The binder covers a patch on an IPExxxVDY family protein from a Flavobacteriales bacterium. The patch joins a helix bearing exposed aromatic side chains, a neighboring strand and a loop rich in charged residues. The binder is a helical minibinder of 71 residues.

Target sequence: MAKLVLSLSENEFDFGLLAICSHIKDYRIGWEINRYLNLDLQRIDDLELKTPLGITSFSFFSCFNEDTNVSVYLLANRSEGGLLIPEKKQVDFFLIIKEADESYHNEVLLELKKTPNILAAYAINPSELKSKNNLLF

Starting binder: MSEEQRELNRILWKLMLKVLGGEISTEDEAYRYLMENGQEEIAEKFLKTVGKEYESIEDFINAEMKELRKQ

Predicted starting complex, target first:
């Protein structure tokens, strides 16, 4: 029981999580990231969150690199029904990186900081978030 | 979304990227792109609404992608 619980928690939250602060629209930030990070983000179905007031949805983009098996997701933090991660009120978007190491996460972070219209970017340890379960997809 | 809606979403997103990047810049180019990708209904809607209800190609595409999210 304890070993299984620890393994689940650690494995589910070992992805890269980069916060993005930007004032531009979701599709525009997706285009900027594709252009400057050389990614192929595609718009996919919104991520849905059940709240006490109903279901709300967040803009969602993904790409997959067949050569490296790395997945990258762009996910809005804001919706009509509130924030995906309420403890990060100033974050507009998250970039989520699966199946890569911390060195790659840091390289992507440096490139985000050079990307036009990104006001700020920084790494977050996802396991430290109160609302971390909202990032499980 | 249905499989048809997912395909439309992919086509609209690719069109948006081409518009933002300048590869497609005229209404004729956007219309042809939609027709070439089998989206006759959306292409007809585009002709009827761009320059009237929507001020730009970008505004049309964004609105259509938002409609798809209302599933």

All structures and binding changes here are a computational model's predictions, not experimental observations.

At the start, the binder's first helix runs from the target's loop (Leu41 to Asp46) across its helix (Tyr27, Arg28, Gly30, Trp31), while the binder's fourth helix meets Tyr27, Arg28 and the loop. Each candidate carries changes to the incumbent, the best binder so far, and is compared with it.

## Candidate 1

Changing Glu58 to Tyr and Arg69 to Glu makes predicted binding much weaker, with no reliable placement on the target. Glu58 hydrogen-bonds to the target's Tyr27 and forms a salt bridge with its Arg28, which a neutral tyrosine cannot do. Arg69 pairs with the target's Asp46, where glutamate would put acid beside acid. Either change could be responsible.

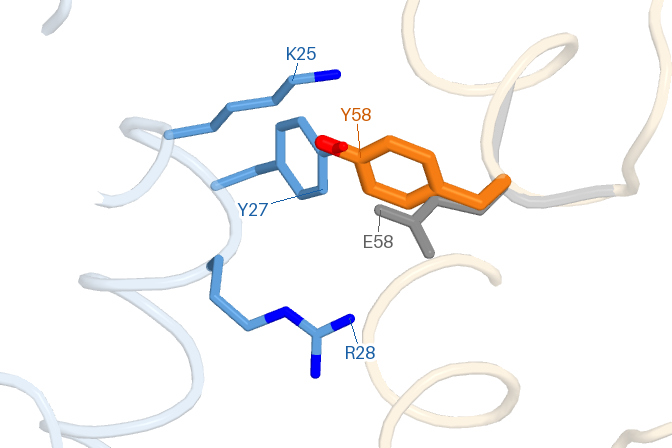
Glu58 to Tyr, overlaid on the earlier pose near target Tyr27 and Arg28, with the old side chain gray, the new one orange and target residues blue. Here and below, any dashes link polar atoms that lie close in one sampled model; the text goes by what most predictions agree on, which may be fewer bonds.

## Candidate 2

With Trp13 to Val and Met65 to Trp, the candidate comes out far behind in the prediction. Its position on the target becomes uncertain. Trp13 lies against the target's Tyr27, Gly30, Gln42, Arg43 and Phe61 and hydrogen-bonds to the Leu41 backbone. Valine is too short to span that site and has no side-chain donor. Met65 only grazes the target's Tyr27 and Arg43, and a bulky ring there may add crowding.

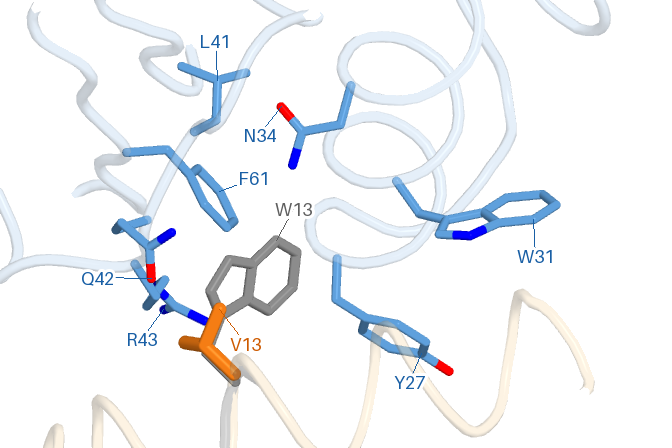
Trp13 to Val, overlaid on the earlier pose among target Tyr27, Leu41, Arg43 and Phe61.

## Candidate 3

Asn9 to Glu together with Met65 to Asp has a strongly negative predicted effect. No dependable complex emerges. Asn9 hydrogen-bonds to the backbone of the target's Arg43, and glutamate is longer and lacks the amide donor. Both new acids could also be repelled by the aspartates in the target's loop.

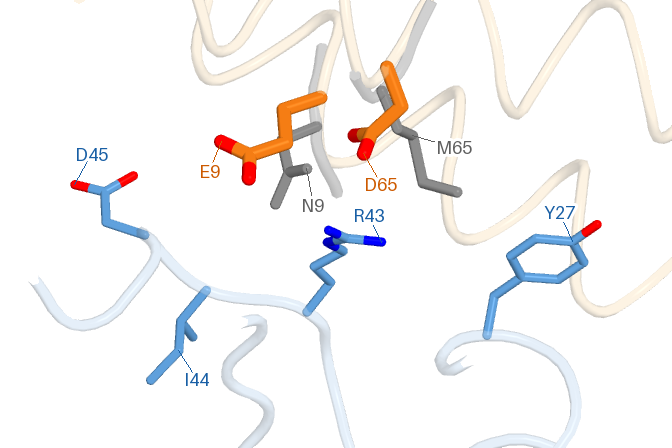
Asn9 to Glu and Met65 to Asp beside target Tyr27, Arg43 and Asp45.

## Candidate 4

Arg6 to Ile gives stronger predicted binding and joins the incumbent. The salt bridge to the target's Asp45 disappears, and isoleucine makes no lasting contact in its place. Elsewhere, binder Met1, Trp13 and Arg69 lose their packing against target Asp45, Gly30 and Asp46, respectively. These contacts do not explain the gain, but the Arg6 salt bridge appears dispensable.

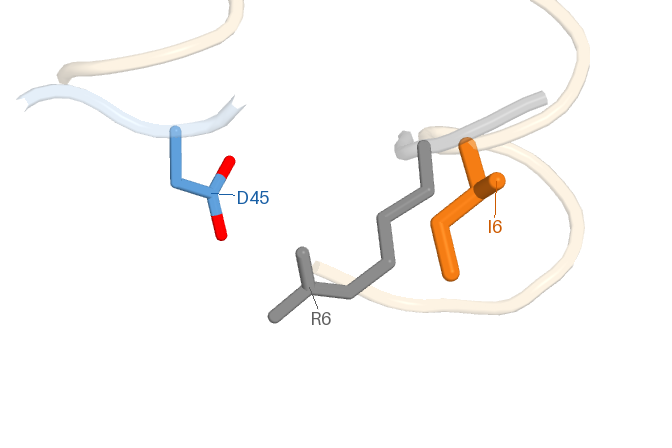
Arg6 to Ile near target Asp45.

## Candidate 5

Predicted binding is far weaker after changing Met16 to His and Asn62 to Thr. Both original residues rest against the target's Tyr27, and without them the model cannot settle on a binding arrangement. Histidine is stiffer and more polar than methionine, and threonine branches close to the backbone, so either may fit the tyrosine ring poorly.

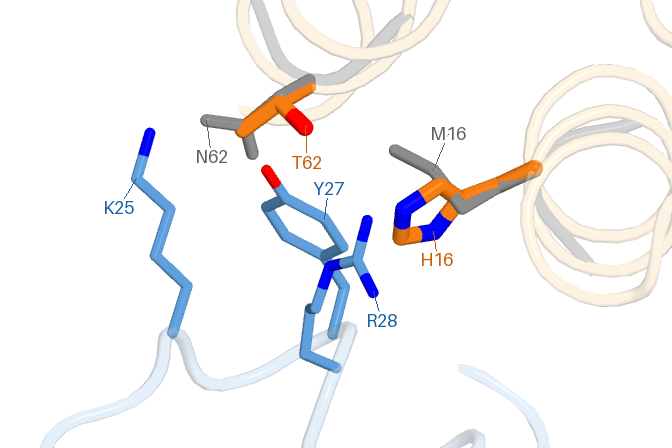
Met16 to His and Asn62 to Thr, overlaid on the earlier pose around target Tyr27.

## Candidate 6

Trp13 to Ser, on its own, falls far behind in the prediction and leaves the binder without a convincing placement. Serine probably vacates the space between the target's Tyr27, Gln42, Arg43 and Phe61, and its hydroxyl is unlikely to reach the Leu41 backbone. Losing this tryptophan is enough to undo the modelled interface.

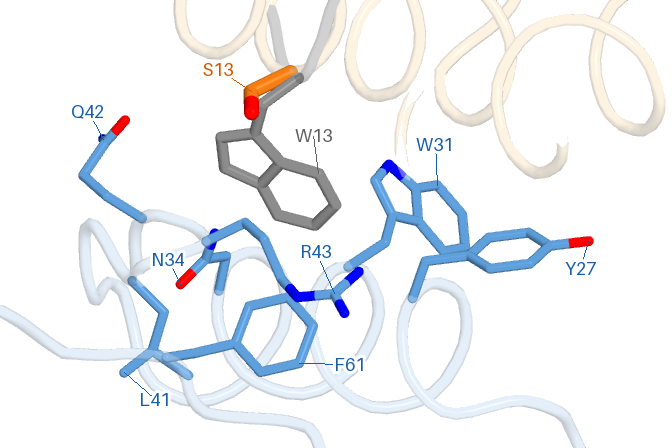
Trp13 to Ser, overlaid on the earlier pose among target Tyr27, Leu41, Arg43 and Phe61.

## Candidate 7

For Trp13 to Tyr with Asn62 to Tyr, the predicted effect is large and negative. The docking is again unreliable. Tyrosine keeps an aromatic ring at 13, but its donor sits differently and may miss the target's Leu41 backbone. The other tyrosine adds bulk beside the target's Tyr27, so this pair cannot tell us whether position 13 alone would accept the swap.

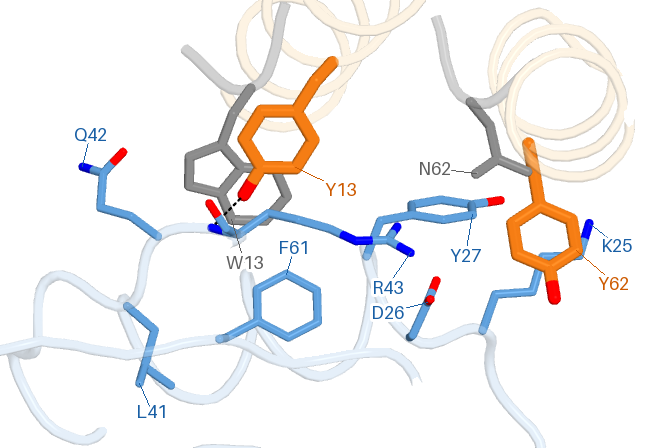
Trp13 to Tyr and Asn62 to Tyr with target Tyr27, Leu41, Arg43 and Phe61.

## Candidate 8

Leu20 to Thr plus Asp59 to Trp weakens predicted binding sharply, and no clear pose remains. Leu20 covers the target's Tyr27, Arg28 and Trp31, a surface that the shorter, more polar threonine would probably bury less well. Asp59 only brushes the target's Lys25, but tryptophan removes a complementary charge and adds bulk. Their contributions cannot be separated.

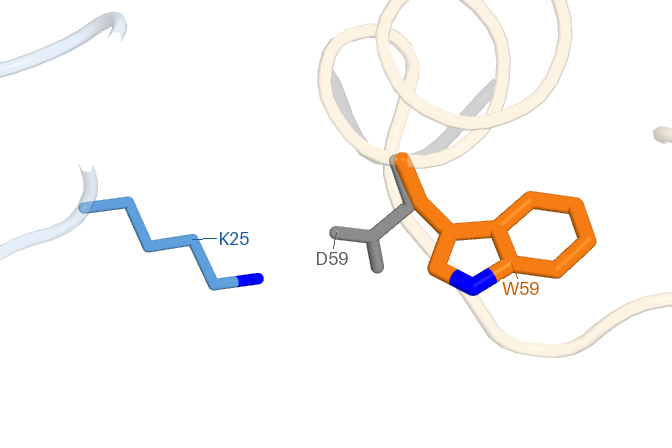
Asp59 to Trp, overlaid on the earlier pose beside target Lys25.

## Candidate 9

Taken alone, Asn62 to Tyr comes out far behind in the prediction. Asn62 fits against the target's Tyr27, and with tyrosine the model finds no trustworthy complex. The space seems suited to a compact side chain of a particular shape. This change could account for candidate 7 without any help from position 13.

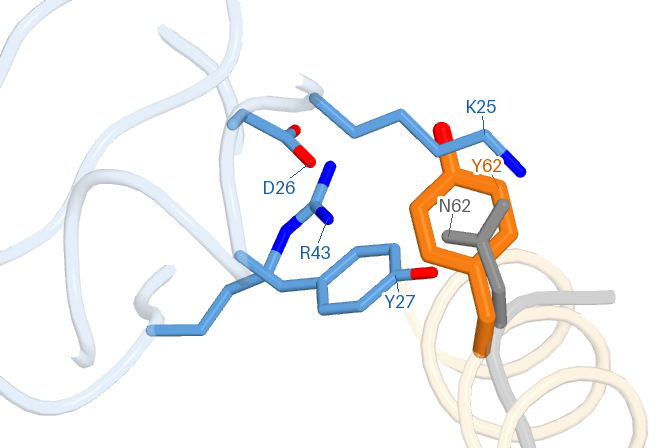
Asn62 to Tyr near target Lys25, Asp26 and Tyr27.

## Candidate 10

Glu58 to Met makes predicted binding much weaker. The binder no longer has a well-defined placement. Methionine is roughly as long as glutamate and could still lie against the target's Tyr27, but it cannot reproduce the hydrogen bond to that residue or the salt bridge to Arg28. The carboxylate therefore appears to be what counts.

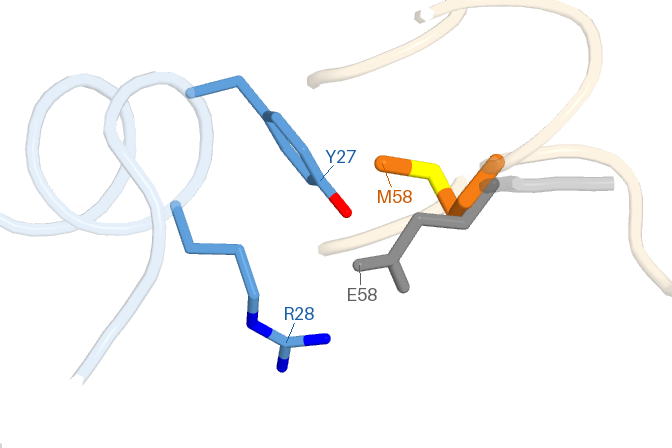
Glu58 to Met beside target Tyr27 and Arg28.

## Candidate 11

Gln5 to Gly with Arg69 to Gln has a positive predicted effect, and both changes are carried forward. Position 5 has no persistent target contact before or after. In the outgoing incumbent, Arg69 pairs with the target's Asp46 and hydrogen-bonds to its Ile44 backbone, but also presses against the like-charged Arg43.

Gln69 instead lies along the target's Asp45 and Asp46 and hydrogen-bonds to the Asp46 backbone. A neutral amide plausibly suits a loop carrying both charges, although the glycine may also contribute.

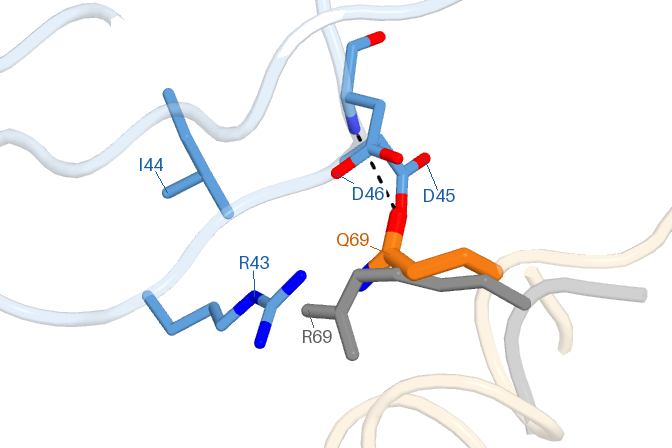
Arg69 to Gln against target Arg43, Ile44, Asp45 and Asp46.

## Candidate 12

Changing Trp13 to Arg and Glu58 to Arg puts the candidate far behind in the prediction, with no credible docked arrangement. Arginine at 13 trades the broad indole for a positive charge near the target's Arg43. At 58, it replaces attraction to the target's Arg28 with likely repulsion.

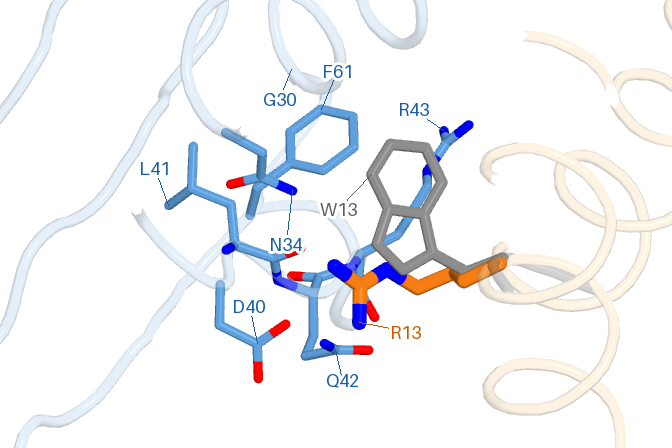
Trp13 to Arg, overlaid on the earlier pose among target Leu41, Gln42, Arg43 and Phe61.

## Candidate 13

The predicted effect of Leu20 to Asp with Gln71 to Val is strongly negative, and the pose becomes uncertain. Terminal Gln71 has no regular contact with the target, so position 20 is the likelier cause. Aspartate might look like a partner for the target's Arg28, but it removes nonpolar cover from Tyr27 and Trp31, and burying a charge there would be costly.

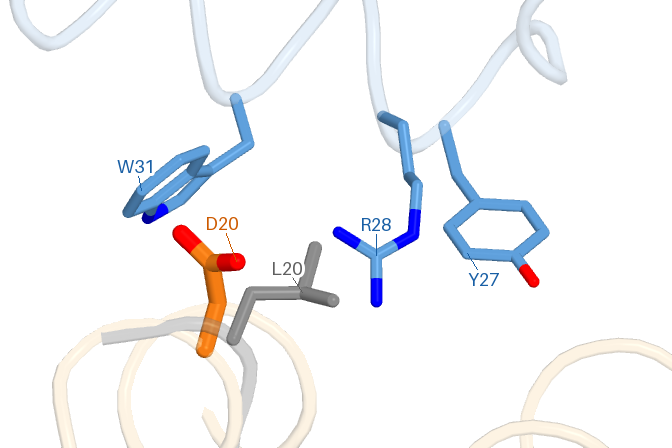
Leu20 to Asp, overlaid on the earlier pose by target Tyr27, Arg28 and Trp31.

## Candidate 14

Leu17 to Ile leaves predicted binding far weaker. Both isomers sit against the target's Trp31, so the contacts do not explain the drop. One possibility is that isoleucine's branch next to the backbone fits this helical position less well.

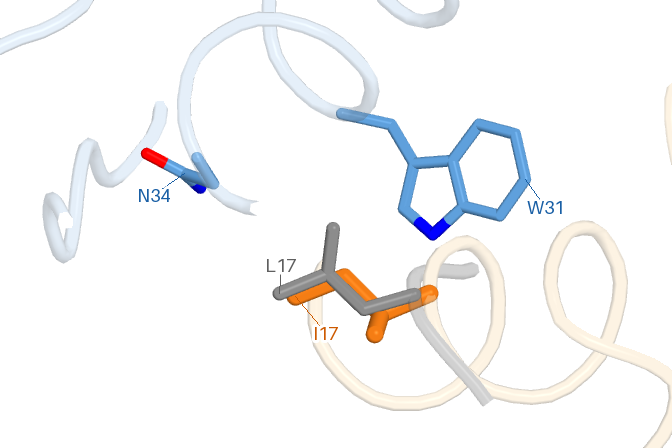
Leu17 to Ile near target Trp31 and Asn34.

## Candidate 15

With Trp13 to Gln and Gln69 to Asn, predicted binding weakens greatly and the model loses track of where the binder sits. Glutamine at 13 can donate a hydrogen bond but lacks the flat surface that meets the target's Tyr27 and Phe61. The shorter asparagine at 69 may fall short of the target's Asp46 backbone, though losing Trp13 could be sufficient.

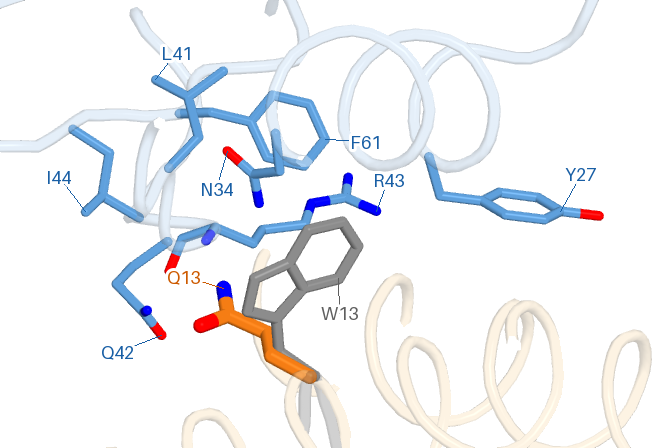
Trp13 to Gln, overlaid on the earlier pose among target Tyr27, Leu41, Arg43 and Phe61.

## Candidate 16

Met1 to Phe combined with Glu58 to Asn comes out a long way behind in the prediction. Phe1 makes fuller contact with the target's Asp45 than Met1 does, but Asn58 only skims Tyr27 and Arg28, losing the hydrogen bond and salt bridge. Together with candidate 10, this suggests that a polar group at 58 is not enough without glutamate's reach and charge.

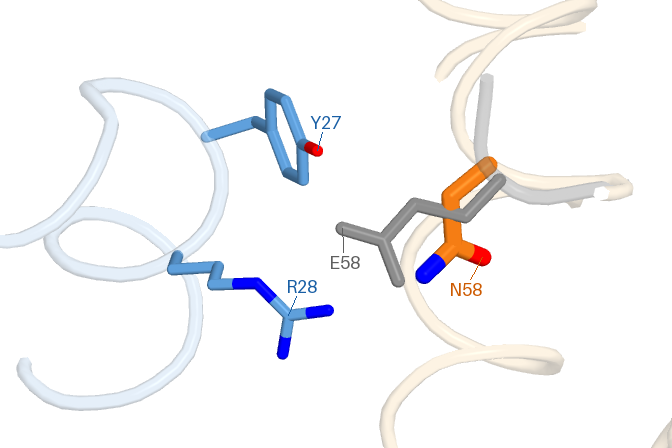
Glu58 to Asn beside target Tyr27 and Arg28.

## Candidate 17

Predicted binding is stronger with Leu8 to Ala and Leu17 to Gln, and the pair enters the incumbent. Neither residue at 8 steadily touches the target. Gln17 preserves the packing against the target's Trp31 and adds a hydrogen bond to Asn34, while binder Trp13 now reaches Trp31 too.

Glutamine, unbranched near the backbone, can lay its methylenes on the ring and extend its amide to a polar neighbor. That is a plausible source of the gain, but it is not tested apart from Ala8.

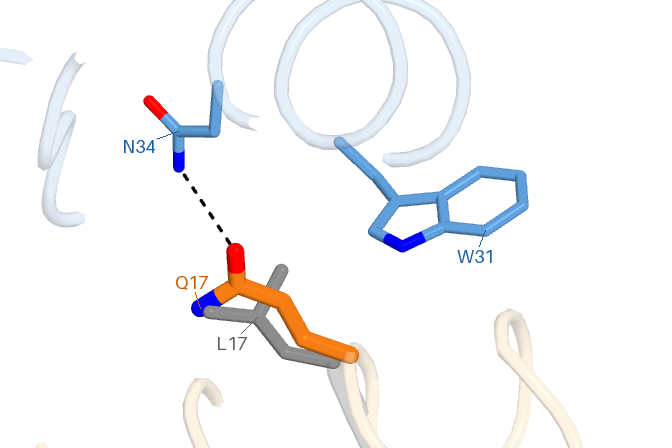
Leu17 to Gln with target Trp31 and Asn34.

## Candidate 18

Ile6 to Arg with Leu47 to Lys comes out ahead in the prediction, and both changes are kept. Arg6 restores the salt bridge to the target's Asp45, and binder Trp13 picks up packing against Arg43. Position 47, in the binder's third helix, makes no sustained target contact either way. Since removing Arg6 helps in candidate 4, its value may depend on the intervening changes, or the gain may come from Lys47.

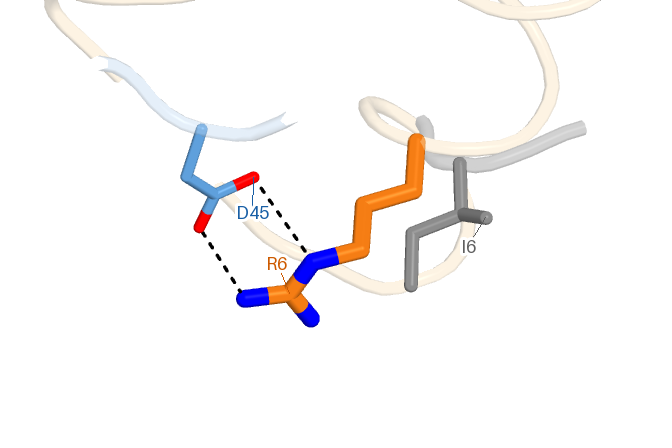
Ile6 to Arg near target Asp45.

## What the target wants

Candidate 18 is the best design overall, with a confidently modelled interface and much stronger predicted binding than the start. Its net changes are Gln5 to Gly, Leu8 to Ala, Leu17 to Gln, Leu47 to Lys and Arg69 to Gln.

Final binder: MSEEGREANRILWKLMQKVLGGEISTEDEAYRYLMENGQEEIAEKFKKTVGKEYESIEDFINAEMKELQKQ

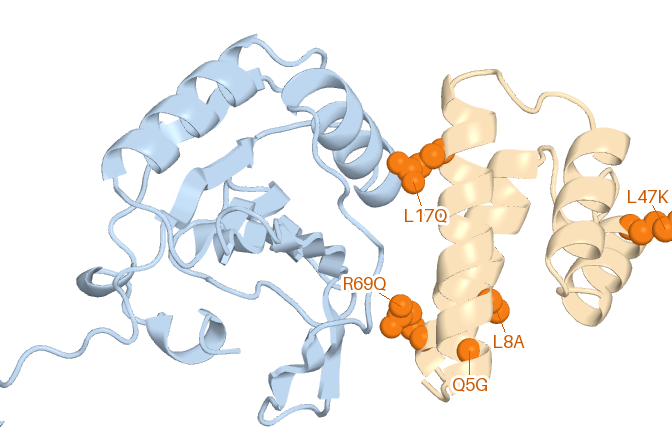
The whole final complex, with the target pale blue, the binder pale orange and side chains that differ from the start as orange spheres.

The predictions favor a binder anchored by Trp13, which lies between the target's helix, loop and Phe61 and hydrogen-bonds to the Leu41 backbone, and by Glu58, whose carboxylate engages the target's Tyr27 and Arg28. Around Tyr27 they favor compact Asn62 and nonpolar Met16 and Leu20, though the last two are changed only in pairs.

Toward the edges, the favored designs use neutral amides: Gln17 for the target's Trp31 and Asn34, Asn9 for its Arg43 backbone, and Gln69 for its Ile44 and Asp46 backbones. Arg6 opposite the target's Asp45 appears optional.

The predictions argue against replacing Trp13, removing the acid at 58, adding bulk at 62 or using isoleucine at 17 and, more tentatively, against small polar residues at 20 or a positive charge beside the target's Arg43.